A nanobody against an ACT domain-containing protein

The target is an ACT domain-containing protein from a Gammaproteobacteria bacterium, possibly just one domain of it.

Target sequence: MVRYLIRLQDLPGTLSDITEAIGDAGGNIVEVSHQRMFSNLSVKDAGLYLTVKTRGASQSQDILQRLMGLSYETTLLQG

Starting nanobody: EVQLVESGGGLVQAGGSLRLSCVASGITVSTSELAWYRQPPGNERDWVATIYLQFTLYADSVKGRFTVSRDNAKNTLYLQMNSLEPEDTATYYCWDKASNIWGQGTLVTVSS

Folding the sequences together gives this model.
């Protein structure tokens, strides 16, 4: 399993776009959570953490590129 | 035509509970990305919770106290609000992502 962190400024309409993009790439989303980004000050930034079951590193990287292609600031977390 | 109608708001004491409803038409609640927002008096709308398929997300300020759910047979979205605080006082709106339609809102007032 791999985890993605997507940095969001607001949440309107993001969840369905992200989950459909991952599903279209063949990923299986296991968990989604929203957390305020740690930066420890009152920032408006938020993080969407997605745990995804993938067939391997190639698919994991393909998903990352798809999310970035939709203009989401996405980080593939080691994990 | 998409319509969203919120109800269930009212006056409640701090520590109390309230359940809001959002009856939808023109969309199918079970397959839509829907959200609750709130607008405190004199302030901007703040995101509260989102539901899409089996996924639910909550703002940090309401995690553990609020629960979003839906009744597919009634095509209705719910927001269960527990352990209410005066800071939860706001007009609550439901929102449909696909249509970008908002309900007219229901006022929740939490007294200390």
């Amino acid at each position: 399993m791999v985890r993605y962190l997507i940095r969001l400024q607001d949440l309107p309409g993001t969840l369905s776009d992200i989950t459909e993009a991952i599903g279209d790439a063949g990923g299986n989303i296991v968990e989604v959570s929203h957390q305020r980004m740690f930066s420890n000050l009152s920032v408006k930034d938020a993080g969407l953490y997605l745990t995804v079951k993938t067939r391997g590193a190639s698919q994991s990287q393909d998903i990352l590129q798809r999310l970035m292609g939709l203009s989401y600031e996405t980080t593939l977390l080691q994990g | 035509e998409v319509q969203l109608v919120e109800s269930g708001g009212g006056l409640v004491q701090a520590g109390g509970s309230l359940r809001l409803s959002c009856v939808a038409s023109g969309i199918t609640v079970s397959t839509s990305e829907l959200a609750w927002y709130r607008q405190p008096p004199g302030n901007e709308r703040d995101w509260v919770a989102t539901i899409y398929l089996q996924f639910t997300l909550y703002a940090d300020s309401v995690k553990g106290r609020f629960t979003v759910s839906r009744d597919n047979a009634k095509n209705t979205l719910y927001l269960q609000m527990n352990s209410l605080e005066p800071e939860d006082t706001a007009t609550y709106y439901c929102w449909d992502k696909a249509s970008n339609i908002w309900g007219q809102g229901t006022l929740v007032t939490v007294s200390s």

Residues are numbered sequentially along each chain, not by an antibody scheme. All structures and binding effects here are computational predictions, with no experimental measurements behind them.

The starting design sits across a loop, the helix that follows it and the neighboring strands. From CDR1, binder Glu33 hydrogen bonds to the target backbone at Leu15 and Ser16, where the helix begins. In CDR2, Tyr52 lies along that helix and hydrogen bonds to target Glu20, while Phe55 and Leu57 reach from the helix to the strands around target Val32. In CDR3, Trp95 covers target Pro12 and Gly13 in the loop, and Lys97 forms a salt bridge with target Asp17. Framework residues Trp47 and Lys63 both meet target His34.

Each variant mutates the nanobody and is compared with the current lead, the best design so far.

1. Changing glutamine 54 to glutamate in CDR2 is predicted to be harmless, though no improvement. Neither side chain holds a steady contact with the target, so the new charge probably faces solvent. The starting design remains the current lead.

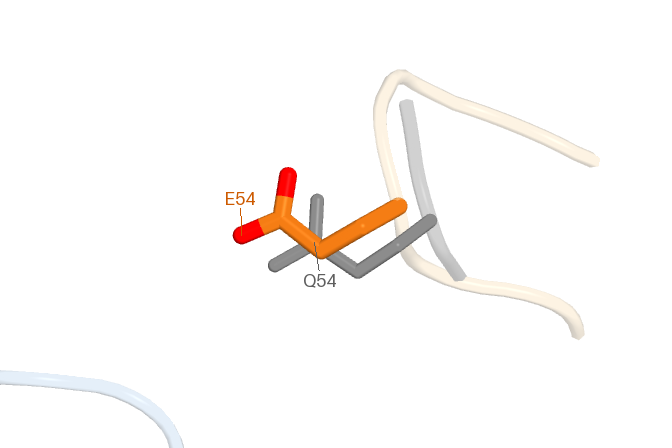
Glutamine 54 to glutamate, with no target residue near enough to draw; close-ups show old side chains in gray, new ones in orange and target residues in blue. Throughout, dashed lines are the polar contacts of just the one model drawn; only those that persist from model to model count as bonds in the text.

2. With threonine 50 to valine and phenylalanine 55 to tryptophan, both in CDR2, predicted affinity increases. Thr50 only grazes target Leu15, whereas Val50 packs against it, and trading a hydroxyl for a methyl should suit that nonpolar neighbor. Trp55 keeps the phenylalanine's contacts with target Thr19, Ile29 and Val32. Binder Glu33 and Lys97 also gain hydrogen bonds to the backbone of target Gly13. Neither mutation can be credited alone, and both carry forward.

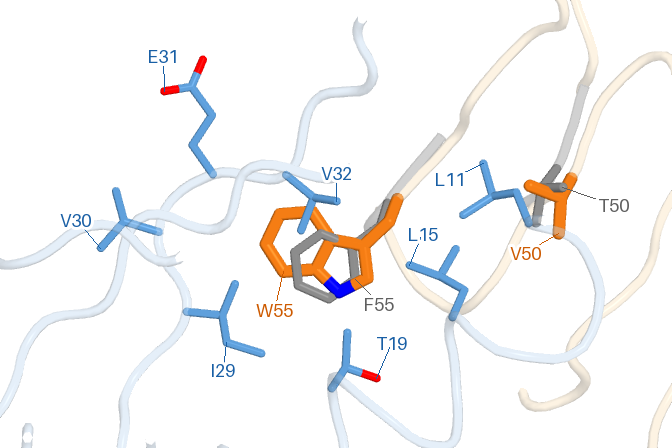
Threonine 50 to valine and phenylalanine 55 to tryptophan, with target Leu15, Thr19, Ile29 and Val32.

3. The variant with tyrosine 52 to glycine ranks far worse. Tyr52 rests on target Leu15 and Ser16 and offers its hydroxyl to Glu20; with glycine, the nanobody has no reliable modelled placement. Losing both the ring and its hydrogen bond is the likely cause, and the tyrosine stays.

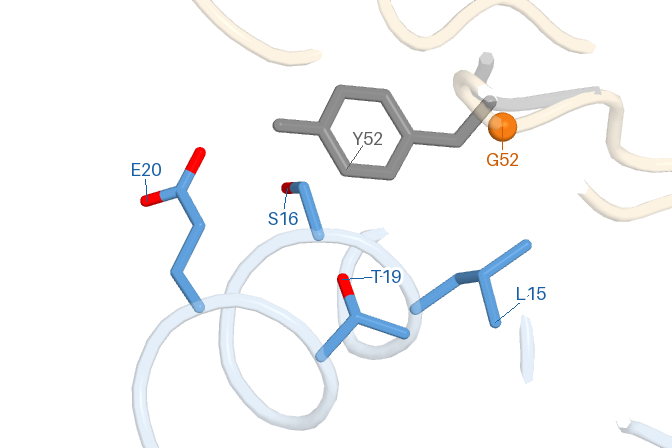
Tyrosine 52 to glycine, overlaid on the earlier pose, with target Leu15, Ser16, Thr19 and Glu20.

4. For leucine 57 to valine in CDR2, the predicted effect is positive. Valine keeps the contacts with target Leu11, Leu15, Val32, Ser33 and His34, and adds Leu48. Elsewhere, binder Ala35 now meets target Pro12, and binder Asp60 hydrogen bonds to the backbone of target Arg36. A shorter side chain that is still hydrophobic may let the surfaces settle closer. This becomes the current lead.

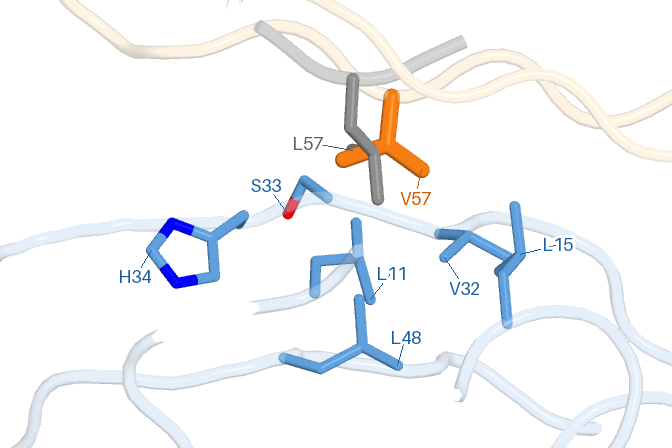
Leucine 57 to valine among target Leu11, Leu15, Val32, Ser33, His34 and Leu48.

5. Mutating valine 50 to phenylalanine is predicted to be very harmful. In the current lead, Val50 fits against target Leu11, Pro12 and Leu15, but the variant cannot be placed with confidence. The site probably has too little room for a ring, however hydrophobic, so valine is kept.

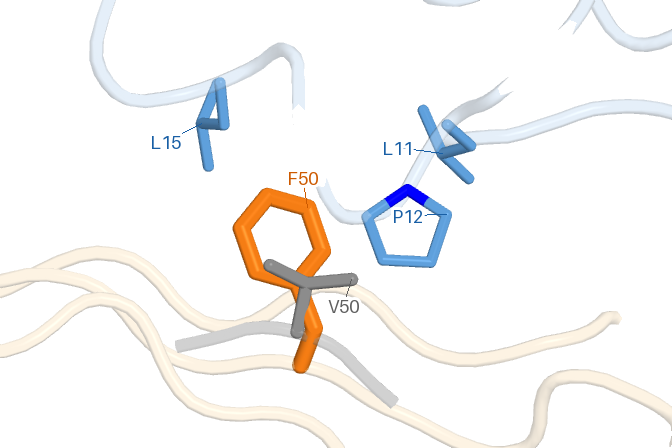
Valine 50 to phenylalanine beside target Leu11, Pro12 and Leu15.

6. Combining glutamate 33 to alanine with tryptophan 55 to valine scores below the current lead. Ala33 just brushes target Ser16 and loses the glutamate's hydrogen bonds. That plausibly matters, because exposed backbone NH groups at the start of a helix welcome a carboxylate. Val55 keeps target Ile29 and Val32 but trades Thr19 for Leu15, and the bond from binder Asp60 to target Arg36 disappears. Either mutation could be responsible, and neither is kept.

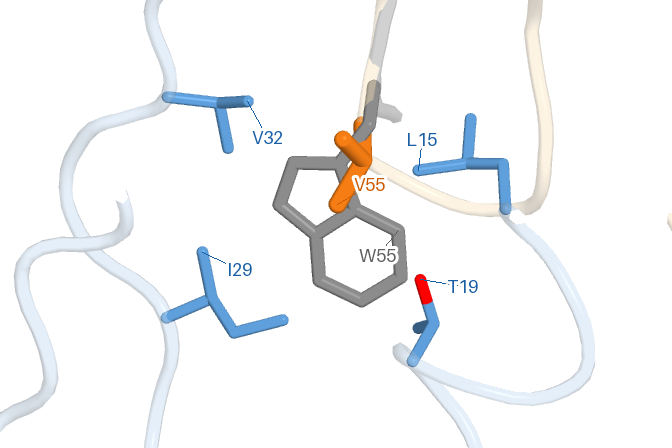
Tryptophan 55 to valine, with target Leu15, Thr19, Ile29 and Val32.

7. Predicted affinity decreases sharply with tryptophan 95 to aspartate in CDR3. The broad indole covers target Pro12 and Gly13, while the small, charged aspartate finds no lasting partner. Binder Lys97 also loses its hydrogen bonds and its salt bridge to target Asp17, suggesting that the tryptophan helps position CDR3. A new bond from binder Glu33 to the backbone of target Thr14 does not compensate, and Trp95 stays.

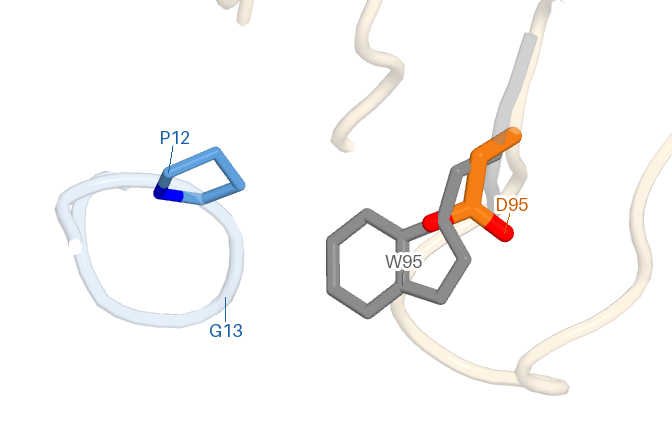
Tryptophan 95 to aspartate next to target Pro12 and Gly13.

8. Taking valine 57 to serine ranks much worse and is not kept. Val57 nestles among target Leu11, Leu15, Val32 and Leu48, and with serine no dependable pose emerges. Although shortening leucine was favorable, a still smaller, polar side chain probably leaves this hydrophobic patch poorly filled.

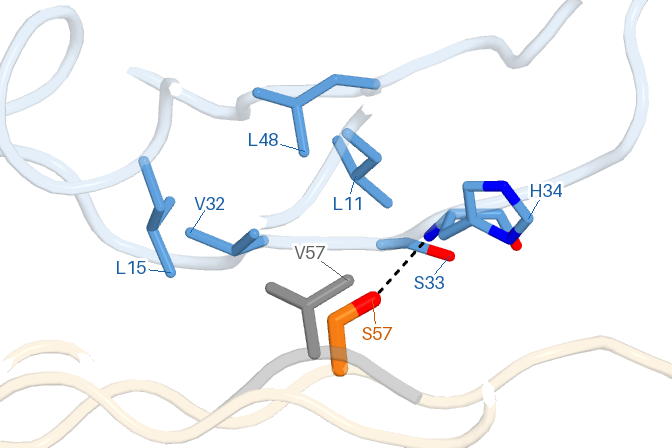
Valine 57 to serine among target Leu11, Leu15, Val32 and Leu48.

9. The predicted effect of tyrosine 52 to arginine is strongly negative. Arginine could in principle pair with target Glu20, yet the modelled complex becomes uncertain. A flexible, charged chain seems a poor substitute for a ring lying on target Leu15 and Ser16. The current lead stands.

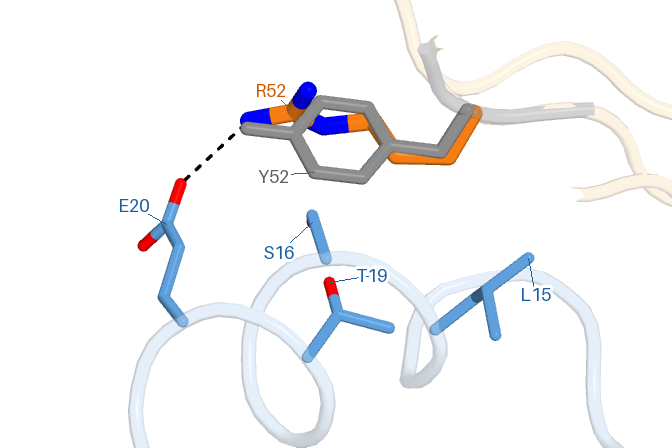
Tyrosine 52 to arginine, with target Leu15, Ser16, Thr19 and Glu20.

10. Together, tyrosine 52 to histidine and tryptophan 55 to phenylalanine rank worse. His52 still lies against target Leu15, Ser16 and Glu20, but hydrogen bonds to Thr19 instead of Glu20. Phe55 touches the same residues as tryptophan. The lost bond to Glu20 is a plausible cause, though this pair cannot establish it, and both mutations are dropped.

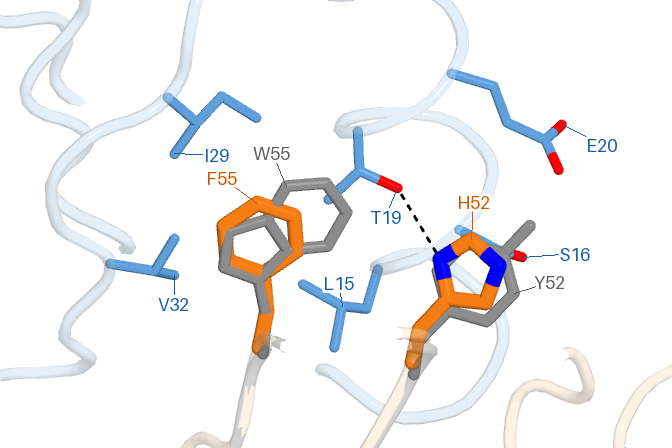
Tyrosine 52 to histidine and tryptophan 55 to phenylalanine, with target Leu15, Thr19, Glu20, Ile29 and Val32.

11. A variant carrying glutamate 33 to aspartate and tyrosine 52 to lysine scores far below the current lead and is set aside. With no trustworthy pose, its contacts cannot be read. Aspartate may be too short to reach the target backbone at Gly13, Leu15 and Ser16, but lysine's lack of a ring could explain the result alone.

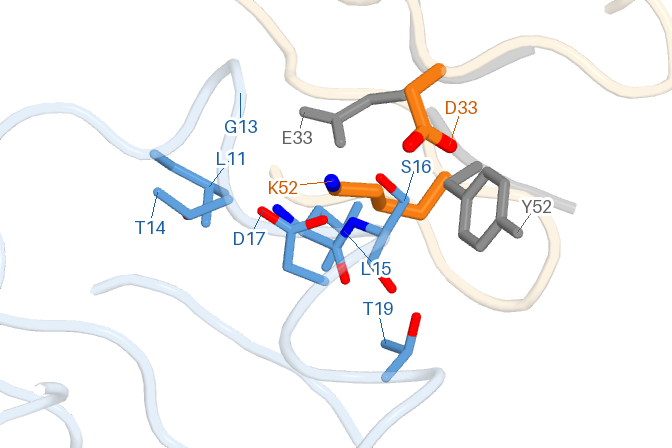
Glutamate 33 to aspartate and tyrosine 52 to lysine, overlaid on the earlier pose, with target Gly13, Leu15, Ser16 and Asp17.

12. With tyrosine 52 to asparagine and lysine 97 to tyrosine, predicted affinity falls steeply. Again the binding geometry is unresolved. The pair removes both the ring on the target helix and the charge that pairs with target Asp17, so their separate costs are unclear. Neither carries forward.

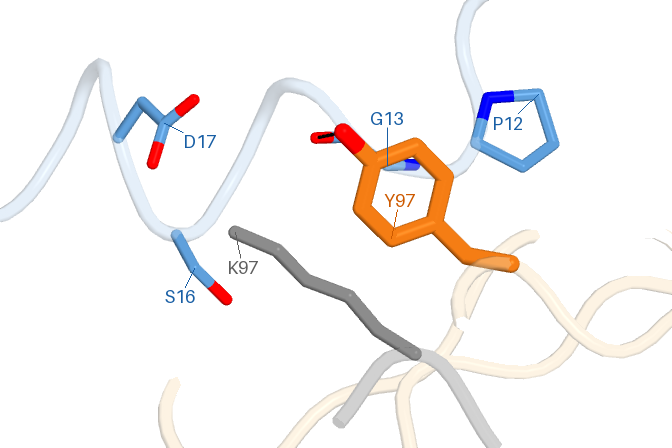
Lysine 97 to tyrosine, with target Pro12, Gly13, Ser16 and Asp17.

13. Pairing tryptophan 55 to phenylalanine with lysine 97 to tyrosine has a neutral predicted effect, leaving the current lead in place. Phe55 preserves the packing on target Thr19, Ile29 and Val32. Tyr97 loses the bond to target Ser16, but keeps the one to the Gly13 backbone and replaces the Asp17 salt bridge with a hydrogen bond. That tolerance points to Asn52 as the likelier problem in variant 12.

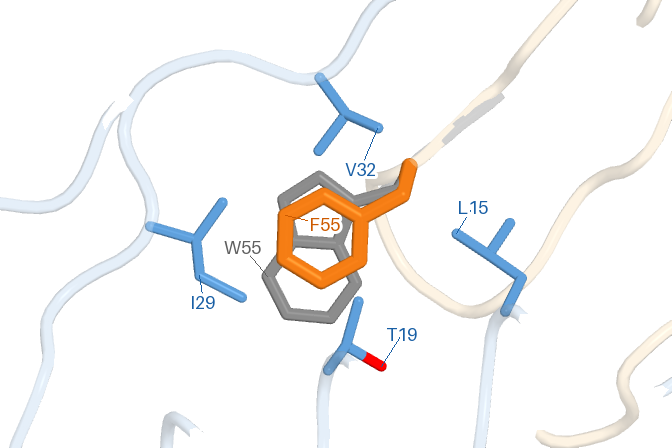
Tryptophan 55 to phenylalanine, with target Leu15, Thr19, Ile29 and Val32.

14. Changing valine 50 to proline is predicted to be harmful. Proline still touches target Leu11 and Pro12 but no longer Leu15. Binder Val57 loses target Val32, and binder Asp60 loses target Arg36, so proline's constrained backbone may shift neighboring parts of the interface. Valine remains.

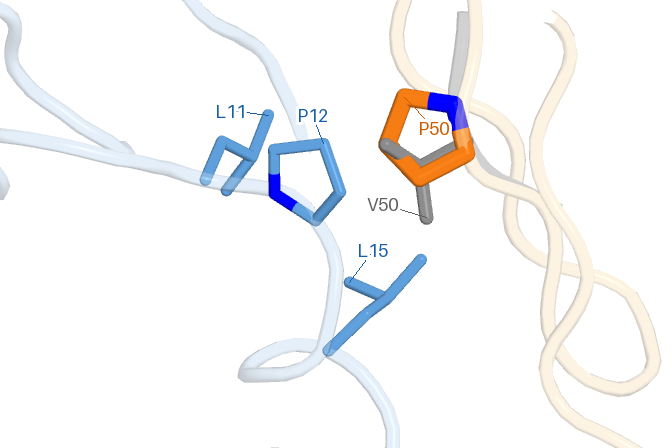
Valine 50 to proline beside target Leu11, Pro12 and Leu15.

15. The variant with tryptophan 55 to phenylalanine and threonine 56 to tyrosine, both in CDR2, scores above the current lead. Phe55 meets target Thr19, Ile29 and Val32 just as tryptophan does, and Tyr56, like threonine, only skims Val32. The contacts do not explain the gain, and neither mutation is tested alone. Both enter the current lead.

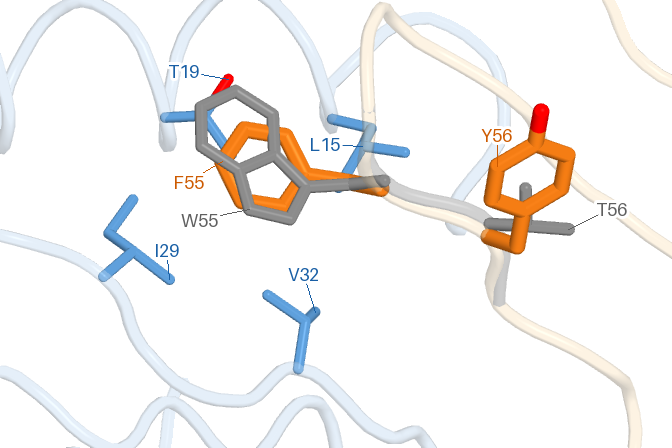
Tryptophan 55 to phenylalanine and threonine 56 to tyrosine, with target Leu15, Thr19, Ile29 and Val32.

16. Predicted affinity is essentially unchanged by leucine 53 to glutamine with phenylalanine 55 to histidine. Gln53 gives up only a marginal contact with target Glu20, and His55 still covers target Thr19, Ile29 and Val32. This site appears to accept a more polar ring, but the pair is not adopted.

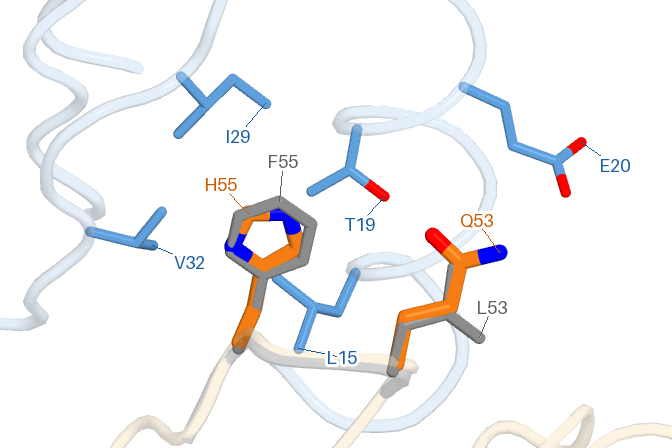
Leucine 53 to glutamine and phenylalanine 55 to histidine, with target Thr19, Glu20, Ile29 and Val32.

17. Mutating isoleucine 51 to threonine in CDR2 ranks about level with the current lead and is not kept. Both residues make only glancing contact with target Leu15, which probably explains why the added polarity matters little.

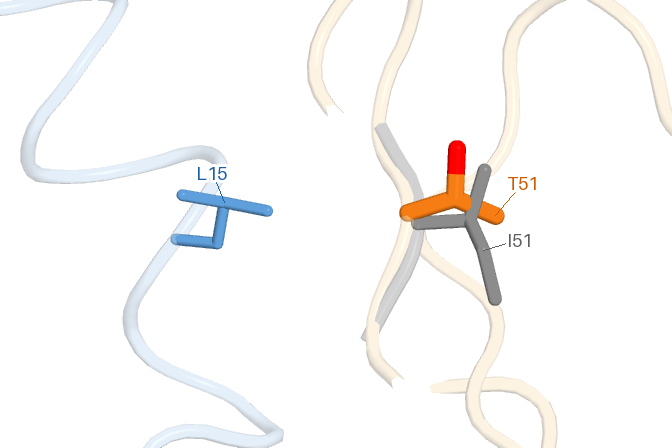
Isoleucine 51 to threonine near target Leu15.

The best design overall is variant 15, which ranks far better than the start and has a confidently predicted interface. It carries threonine 50 to valine, threonine 56 to tyrosine and leucine 57 to valine, with position 55 back at phenylalanine.

Final nanobody: EVQLVESGGGLVQAGGSLRLSCVASGITVSTSELAWYRQPPGNERDWVAVIYLQFYVYADSVKGRFTVSRDNAKNTLYLQMNSLEPEDTATYYCWDKASNIWGQGTLVTVSS

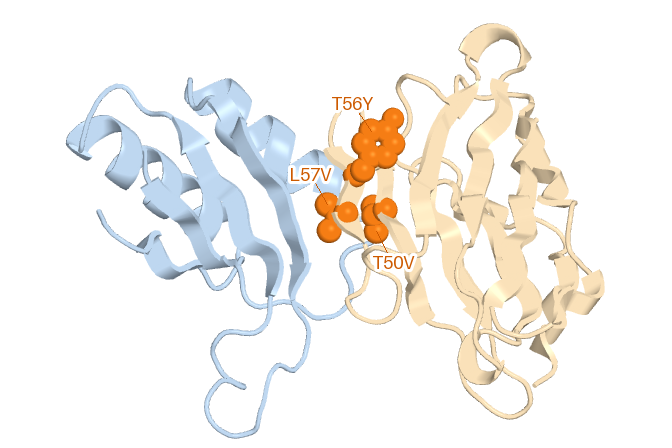
The final complex, with the target in pale blue, the binder in pale orange and side chains that differ from the start as orange spheres.

The predictions favor compact hydrophobic side chains against the target patch around Leu11 and Leu15, with valine the best tried at binder positions 50 and 57. They also favor Tyr52 lying along the helix and bonding to target Glu20, and Trp95 covering target Pro12 and Gly13. Binder Glu33 looks worth keeping at the start of the helix, although it is never changed alone.

There appears to be more freedom at binder position 55, where several aromatic rings cover target Thr19, Ile29 and Val32, and at 97, where lysine or tyrosine can engage target Asp17. Positions 51, 53 and 54 contribute little contact, and Tyr56 belongs to the best design for no clear structural reason. The predictions argue against a bulky ring or proline at 50, a small polar residue at 57, aspartate at 95 and, most consistently, losing the aromatic ring at 52.